Side-chain variation in a nanobody designed against Aec77

The target was Aec77 from Gammaproteobacteria, represented by a sequence that may cover only one domain of the protein: MKVTRTDLHRCYSPISFTVIRTTTLTGIRCSTAHITETDNAWLYSLSHQTSDFGESEWIHFTGSGYLLRTDAWSYPVLRLKRLGLSKMFRRLVVTLIRRYGVSLIHLDASAECLPGLPTFNW

The starting binder was a nanobody (VHH) of 116 residues: EVQLVESGGGLVQPGRSLTLSCAASGFTISDYNSGWYRQAPGKQRELVAAIGPEGAGFADSVKGRFTISRDNAKNSIYLQMNSLRPEDTALYYCAALEARRFRRYWGQGTQVTVSS

Predicted complex (target, then binder):
Amino acid sequence: MKVTRTDLHRCYSPISFTVIRTTTLTGIRCSTAHITETDNAWLYSLSHQTSDFGESEWIHFTGSGYLLRTDAWSYPVLRLKRLGLSKMFRRLVVTLIRRYGVSLIHLDASAECLPGLPTFNW
Amino acid sequence: EVQLVESGGGLVQPGRSLTLSCAASGFTISDYNSGWYRQAPGKQRELVAAIGPEGAGFADSVKGRFTISRDNAKNSIYLQMNSLRPEDTALYYCAALEARRFRRYWGQGTQVTVSS
């Protein structure tokens, strides 16, 4: 994957990724419109907690969205539930993993919406 | 100028209830991810409750005891805290997140102390 000054948000295109020299992570980039405003508040809060960043390393604030590492847990749905994320968000994560086979989800305010997935007006 | 002003904190006995209010000025609170954070001494500030068009969310530690509401006519949000416990003692902050721009605004906080 190539990154340029003019196409920074496109470096996480769902078409292809290369992230690690010895391992290739498969990721998907899609709009923050796929999450509710309430779940956005939770993701924002979780991504700005200093005491939990090293422990989870599963969520990173990017300035315009979030990078979510879906392979960090044996039970990601239960973990997300305990962290306060809604059933709607948990369903989205499971759907992206199952449909696209990804281990990295890039939610971005500038990204396109994916077909056949709910969107929220916010 | 954007302002959030919290009120309603105080000293209460365990098991009692308290309602916090947050009045917004300089913006329309319903256009934002609005919620309540709290910070106990020596701990990080944590999101306790948030409200948006799709409903409310709560931290696991307060679920079933706290509720959140929004009154758009008063440009305000409220936190109803029931069955209060000593571990709920904290400085409570109202916050608004401009979701698409990821800008967060804070109030100055209102103290809640739960003690015998």

The site centred on a helical stretch of the target that included Glu37, Thr38, Ala41, Trp42, Tyr44 and Ser45, flanked by the strand residues Phe61 and Tyr66 and by loop residues such as Thr36, Thr50, Phe120 and Trp122. The nanobody met this surface with its three complementarity-determining regions (CDRs) and part of its framework. Residues were numbered sequentially along each chain, without an antibody numbering scheme. However plausible, all structures and binding effects described here were predicted, not measured. Each mutant was built on, and compared with, the best design up to that point, called the template.

The first mutant was p.Pro53Asn + p.Arg100Tyr. In the binder, Pro53 of CDR2 rested against target Glu37, and Arg100 of CDR3 only grazed target Trp122. The mutant came out behind in the prediction and was set aside. It could not be placed on the target with confidence, and the loss could not be assigned to either change alone.

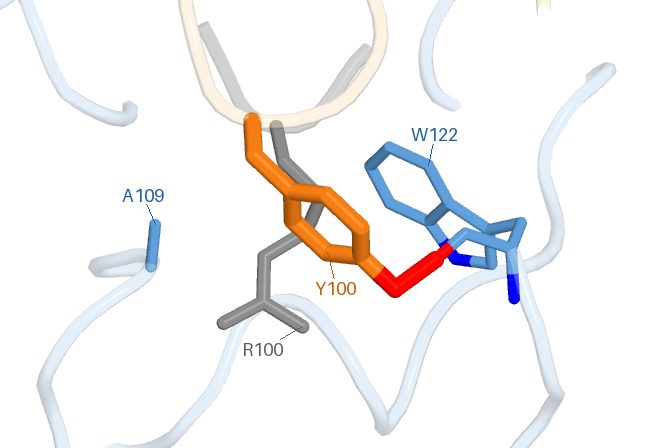
The p.Arg100Tyr change beside target Ala109 and Trp122, with the old side chain in gray, the new one in orange and target residues in blue. Here and below, any dashes link polar atoms that lie close in one sampled model; the text follows the consensus of the predictions, so the two can differ.

The change p.Phe58Met replaced a CDR2 ring that made marginal contact with target Trp42 and Gly84. The predicted effect was strongly negative. No reliable binding arrangement emerged, and such slight contacts did not explain so large a loss.

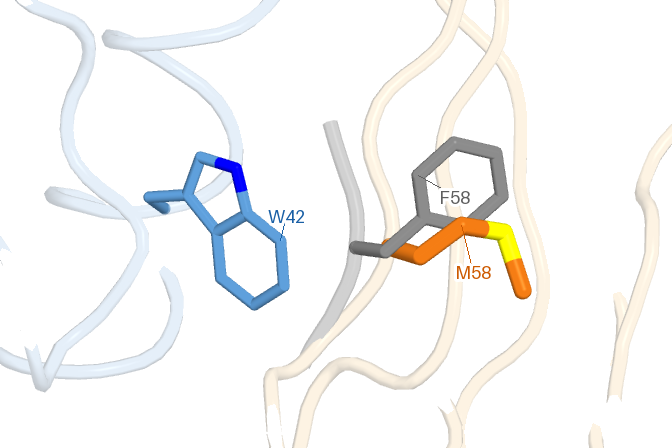
The p.Phe58Met change beside target Trp42.

In p.Phe58Gln, the same ring at the edge of target Trp42 and Gly84 gave way to a polar amide. By the model, this mutant was far less likely to bind, and its position on the target was uncertain. Since a nonpolar and a polar flexible chain had both fared badly, the ring may have mattered for its shape, perhaps as a support for CDR2.

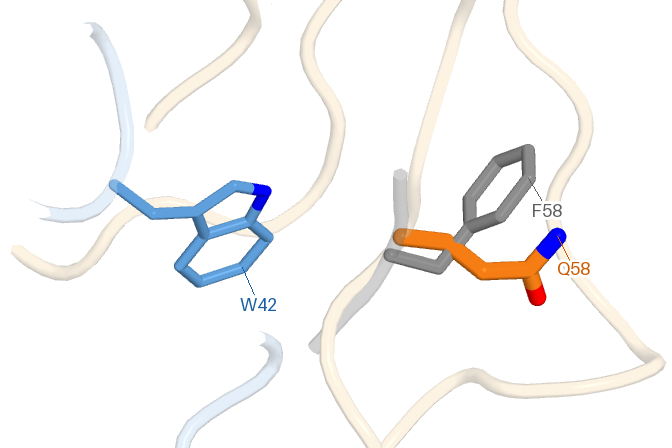
The p.Phe58Gln change near target Trp42, superimposed on the template's pose.

The mutant p.Glu54Gly removed a CDR2 side chain that lay against target Thr36 and Phe120. It came out far behind in the prediction, with no dependable model of the complex. Glycine would have given up that packing and loosened the backbone, and either could have contributed.

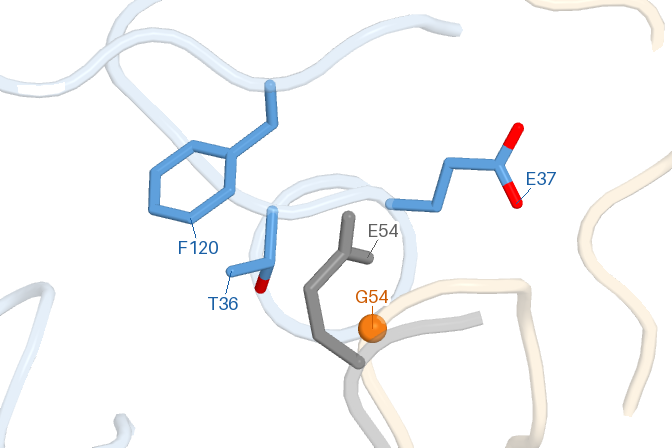
The p.Glu54Gly change on the template's pose, with target Thr36, Glu37 and Phe120.

With p.Gly57Arg, a long, charged side chain entered CDR2 where glycine had just brushed target Thr38 and Trp42. The predicted effect was large and negative, and the starting design remained the template. The binder found no convincing placement, possibly because there was little room here or because the loop needed a backbone conformation that favored glycine.

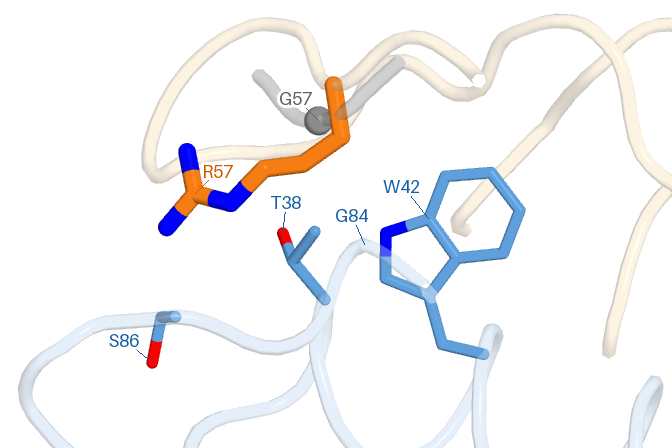
The p.Gly57Arg change among target Thr38, Trp42, Gly84 and Ser86.

The double mutant p.Pro53Ser + p.Phe58Tyr altered the proline against target Glu37 and the ring near target Trp42 and Gly84. It was more likely to bind, by the model, and became the template. Binder Ser53 formed hydrogen bonds to target Glu37 through both backbone and side chain, while binder Tyr58 touched target Trp42 only lightly. The backbone hydrogen bond from binder Gly52 to target Thr38 was lost. Serine offers a hydroxyl and a backbone NH, both absent from proline and both suited to a carboxylate. This was a plausible source of the gain, although neither change was tested alone. Tyrosine preserved the aromatic ring that position 58 appeared to need.

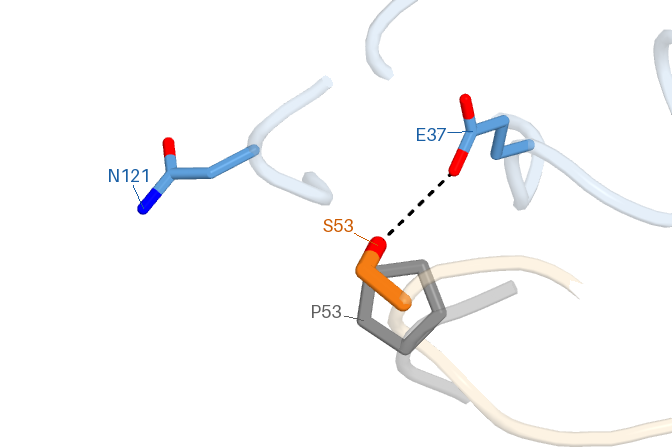
The p.Pro53Ser change with target Glu37 and Asn121.

On this template, p.Glu54Tyr replaced a glutamate that touched target Thr36 and hydrogen-bonded to the backbone of target Glu37, close to that residue's like charge. The predicted effect was about neutral, and the change was not kept. The tyrosine lay against target Thr36 and Phe120 and bonded to the backbone of target Asn121. One set of contacts seemed to have been traded for another of similar worth. Together with the glycine result, this suggested that having a side chain to pack here mattered more than its charge.

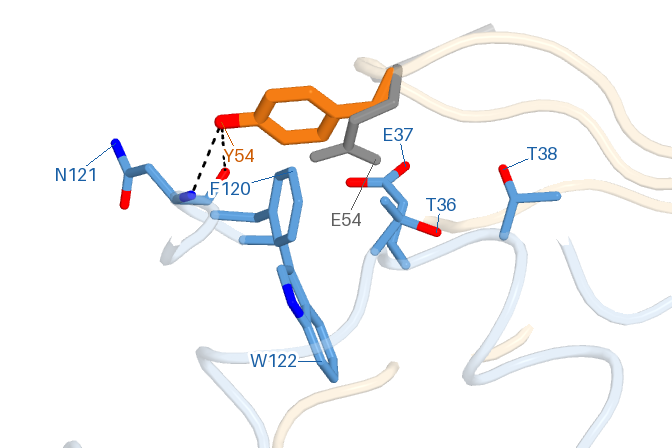
The p.Glu54Tyr change with target Thr36, Glu37, Phe120, Asn121 and their neighbors.

The change p.Leu97Phe enlarged a CDR3 residue seated on target Ala41 and Tyr44. The mutant came out far ahead in the prediction and was carried forward. The phenylalanine kept both contacts and also reached target Asn40. Hydrogen bonds appeared between binder Asn33 and target Thr38, and between the backbone of binder Ala99 and target Asn40. Meanwhile, binder Leu47 lost contact with target Ala41, and binder Ser53 lost its bonds to target Glu37. The flat ring probably covered the helix face more fully than leucine had, allowing a small resettling of the interface that outweighed these losses.

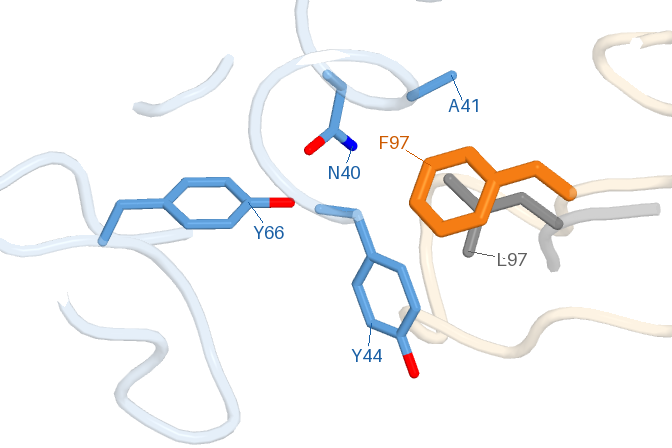
The p.Leu97Phe change against target Asn40, Ala41, Tyr44 and Tyr66.

In p.Phe102Val, a small branched residue replaced a CDR3 phenylalanine that nestled among target Tyr44, Phe61, Ser64, Gly65 and Tyr66, its backbone hydrogen-bonded to the same Tyr44. By the model, binding became far less likely, and the complex could not be reliably described. Valine was presumably too short to fill this broad, partly aromatic patch.

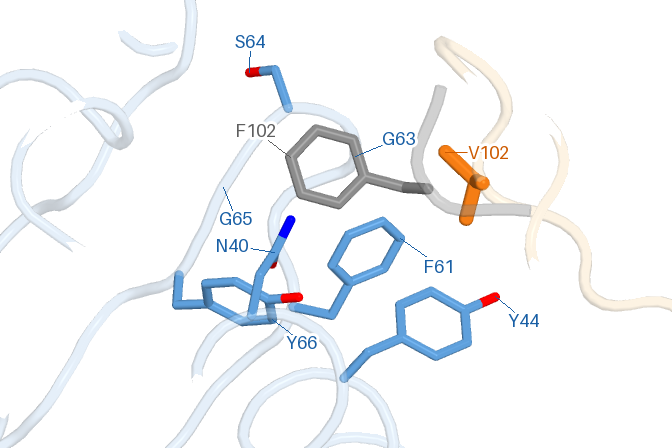
The p.Phe102Val change overlaid on the template's pose, with target residues including Tyr44, Phe61 and Tyr66.

The mutant p.Phe97Trp exchanged the ring lying on target Asn40, Ala41 and Tyr44 for an indole. The predicted effect was strongly negative, and no trustworthy placement was obtained. The series at this position suggested an optimum in size, with leucine leaving space unused and tryptophan exceeding it.

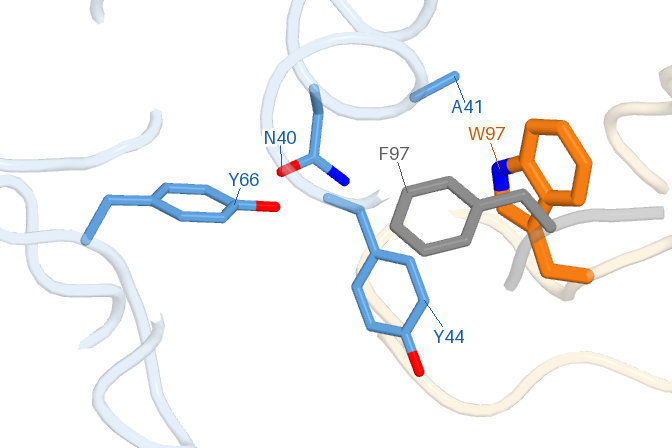
The p.Phe97Trp change beside target Asn40, Ala41, Tyr44 and Tyr66.

The pair p.Gly57Asp + p.Ala99Val involved two binder loops. Gly57 skimmed target Thr38 and Trp42, while Ala99 of CDR3 touched target Trp122 and hydrogen-bonded through its backbone to target Asn40. The mutant came out far behind in the prediction, without a well-defined binding mode. Crowding at either small residue was possible, and would have agreed with the arginine result at position 57, but the two effects could not be separated.

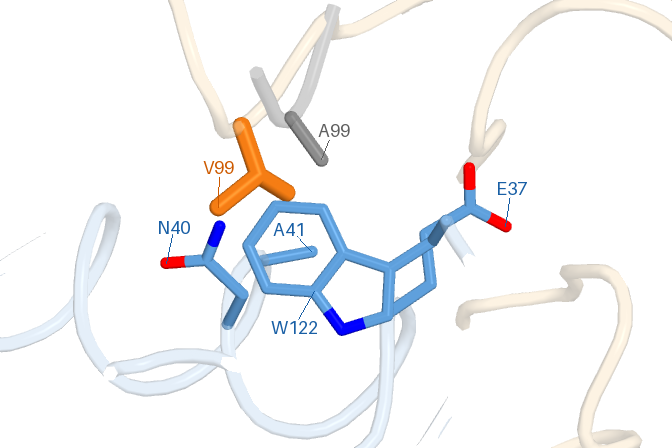
The p.Ala99Val change on the template's pose, with target Glu37, Asn40, Ala41 and Trp122.

The single change p.Ala99Lys replaced the same alanine, next to target Asn40 and Trp122. This mutant was much less likely to bind, by the model. The lysine did form a salt bridge with target Glu37, binder Ser53 regained its backbone bond to that glutamate, and binder Leu47 returned to target Ala41. However, position 99 lost both of its earlier contacts, and binder Phe97 came away from target Ala41. The long side chain had probably shifted CDR3 on the helix, at a cost that the charge pair could not repay.

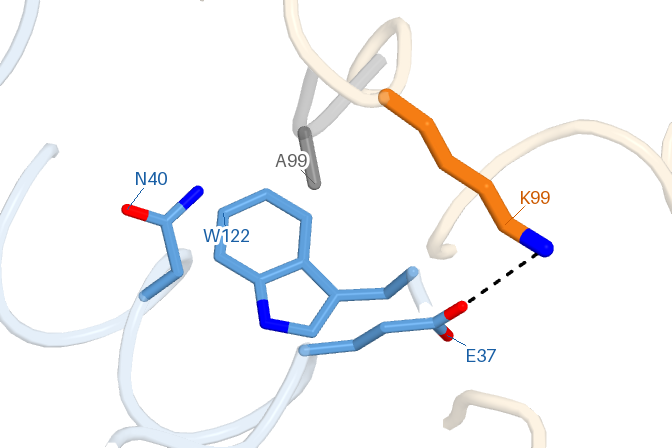
The p.Ala99Lys change with target Glu37, Asn40 and Trp122.

The mutant p.Gly52Leu + p.Gly55Leu changed two CDR2 glycines, each of which made a backbone hydrogen bond to target Thr38 in the model of this template. The predicted effect was heavily negative, and the binder's placement was unresolved. One or both leucines may have kept the loop from approaching the helix closely.

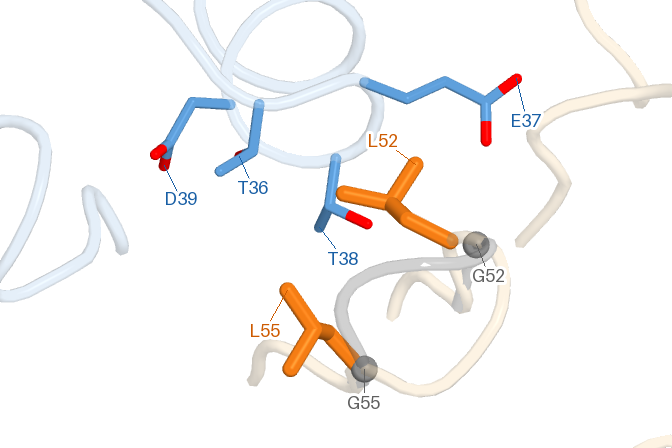
The p.Gly52Leu + p.Gly55Leu changes superimposed on the template's pose, with target Thr36, Glu37, Thr38 and Asp39.

In CDR1, p.Asn33Val replaced an amide that touched target Glu37 and hydrogen-bonded to target Thr38. The mutant came out ahead in the prediction and became the template. The valine fitted against target Glu37, Thr38 and Ala41. Binder Ser53 recovered its hydrogen bonds to target Glu37, which binder Ala99 now also touched, while binder Phe102 lost its backbone bond to target Tyr44. A compact nonpolar group apparently suited the methyl groups of this helical turn better than the amide had.

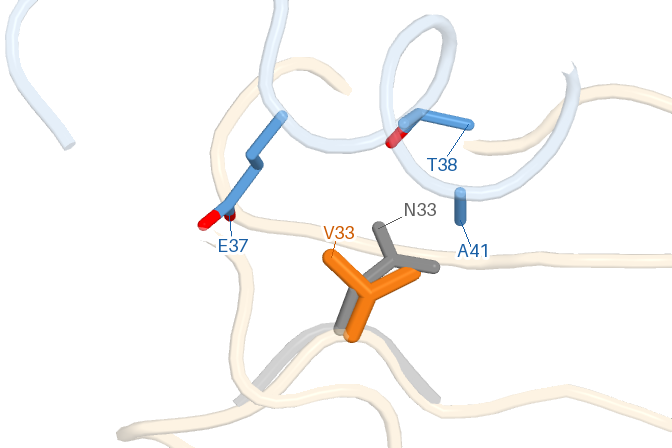
The p.Asn33Val change against target Glu37, Thr38 and Ala41.

The change p.Arg100Ala shortened a CDR3 residue that by now lay along target Trp122 and hydrogen-bonded to its backbone. The mutant came out roughly level in the prediction, and the template was retained. Alanine still touched the tryptophan without making the bond, which implied that the arginine's charged end added little overall.

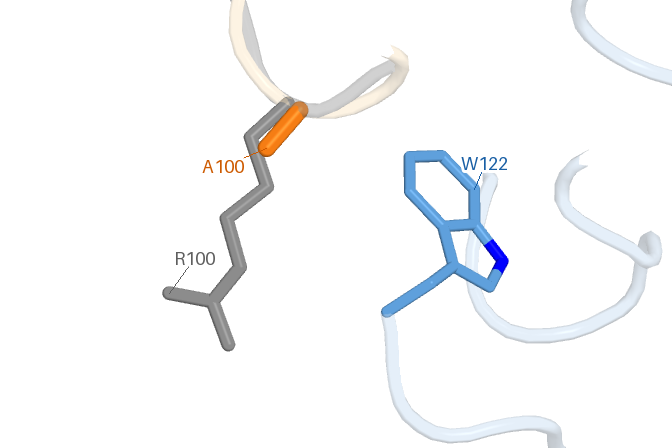
The p.Arg100Ala change beside target Trp122.

With p.Phe102Asn, a small polar residue replaced the ring that contacted target Asn40, Tyr44, Phe61, Ser64, Gly65 and Tyr66. The predicted effect was negative. On the target, the asparagine bonded to Asn40, made a backbone bond to Tyr44 and still touched Tyr44 and Phe61, but no longer reached Ser64, Gly65 or Tyr66. Binder Asp60 gained a bond between backbones with target Arg82, and binder Ser53 lost its bonds to target Glu37. As with valine, reduced coverage of the patch was the likely cost, perhaps softened here by the new polar contacts.

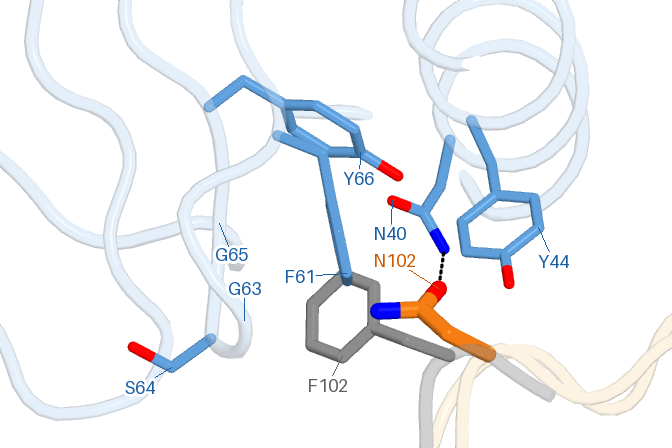
The p.Phe102Asn change among target residues including Asn40, Tyr44, Phe61 and Tyr66.

The mutant p.Gly55Tyr added a ring to a CDR2 position that, in this template, only grazed target Thr38. It was about as likely to bind as the template, by the model, and was not adopted. The tyrosine lay against target Thr36, Met88 and Phe120 and made a backbone hydrogen bond to target Thr38. In exchange, binder Gly52 lost its bond to that threonine, binder Glu54 left target Thr36, and binder Ala99 left target Glu37, so gains and losses seemed to cancel. This tolerance of bulk pointed tentatively to position 52 as the problem in the double leucine mutant.

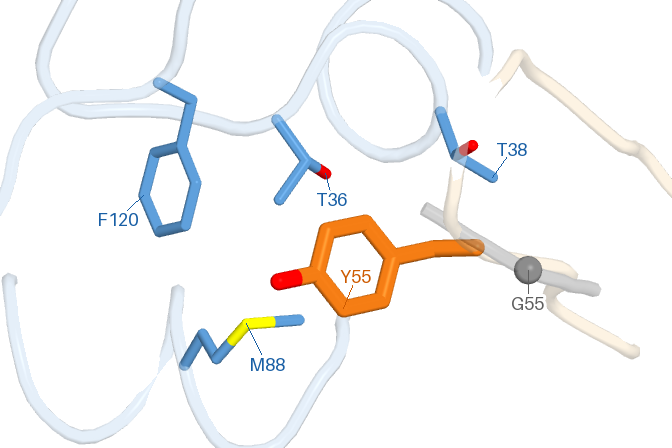
The p.Gly55Tyr change with target Thr36, Thr38, Met88 and Phe120.

The best design of the series carried p.Asn33Val + p.Pro53Ser + p.Phe58Tyr + p.Leu97Phe. It came out far ahead of the start in the prediction, with a confidently modelled interface, and had this sequence: EVQLVESGGGLVQPGRSLTLSCAASGFTISDYVSGWYRQAPGKQRELVAAIGSEGAGYADSVKGRFTISRDNAKNSIYLQMNSLRPEDTALYYCAAFEARRFRRYWGQGTQVTVSS

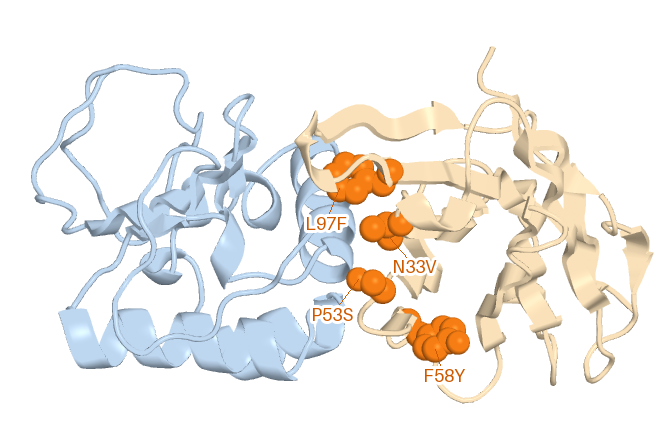
The whole final complex, with the target in pale blue, the binder in pale orange and the side chains that differ from the start as orange spheres.

Overall, the predictions favored a binder that covered the target helix and its neighboring aromatic patch with closely sized nonpolar side chains. In CDR3, this meant Phe97 on target Asn40, Ala41 and Tyr44, Phe102 among target Tyr44, Phe61 and Tyr66, and a small Ala99 between them. In CDR1, it meant Val33 against target Glu37, Thr38 and Ala41. The preferred CDR2 combined a hydrogen-bonding Ser53 facing target Glu37 with an aromatic residue at 58, a side chain able to pack at 54, and glycine at 57 and probably 52. Further contacts, never varied, came from binder Tyr37, Leu47 and Ala59 around target Trp42 and Ser45, and from binder Gln44, Asp60 and Arg104 at target Thr50, Arg82 and Tyr44, respectively. Binder positions 54 and 55 tolerated tyrosine, and 100 tolerated alanine, without benefit. The predictions disfavored removing the rings at 58 or 102, enlarging 97 to tryptophan, reducing 54 to glycine, and placing long charged chains at 57 or 99, even where a new salt bridge or hydrogen bond came in return.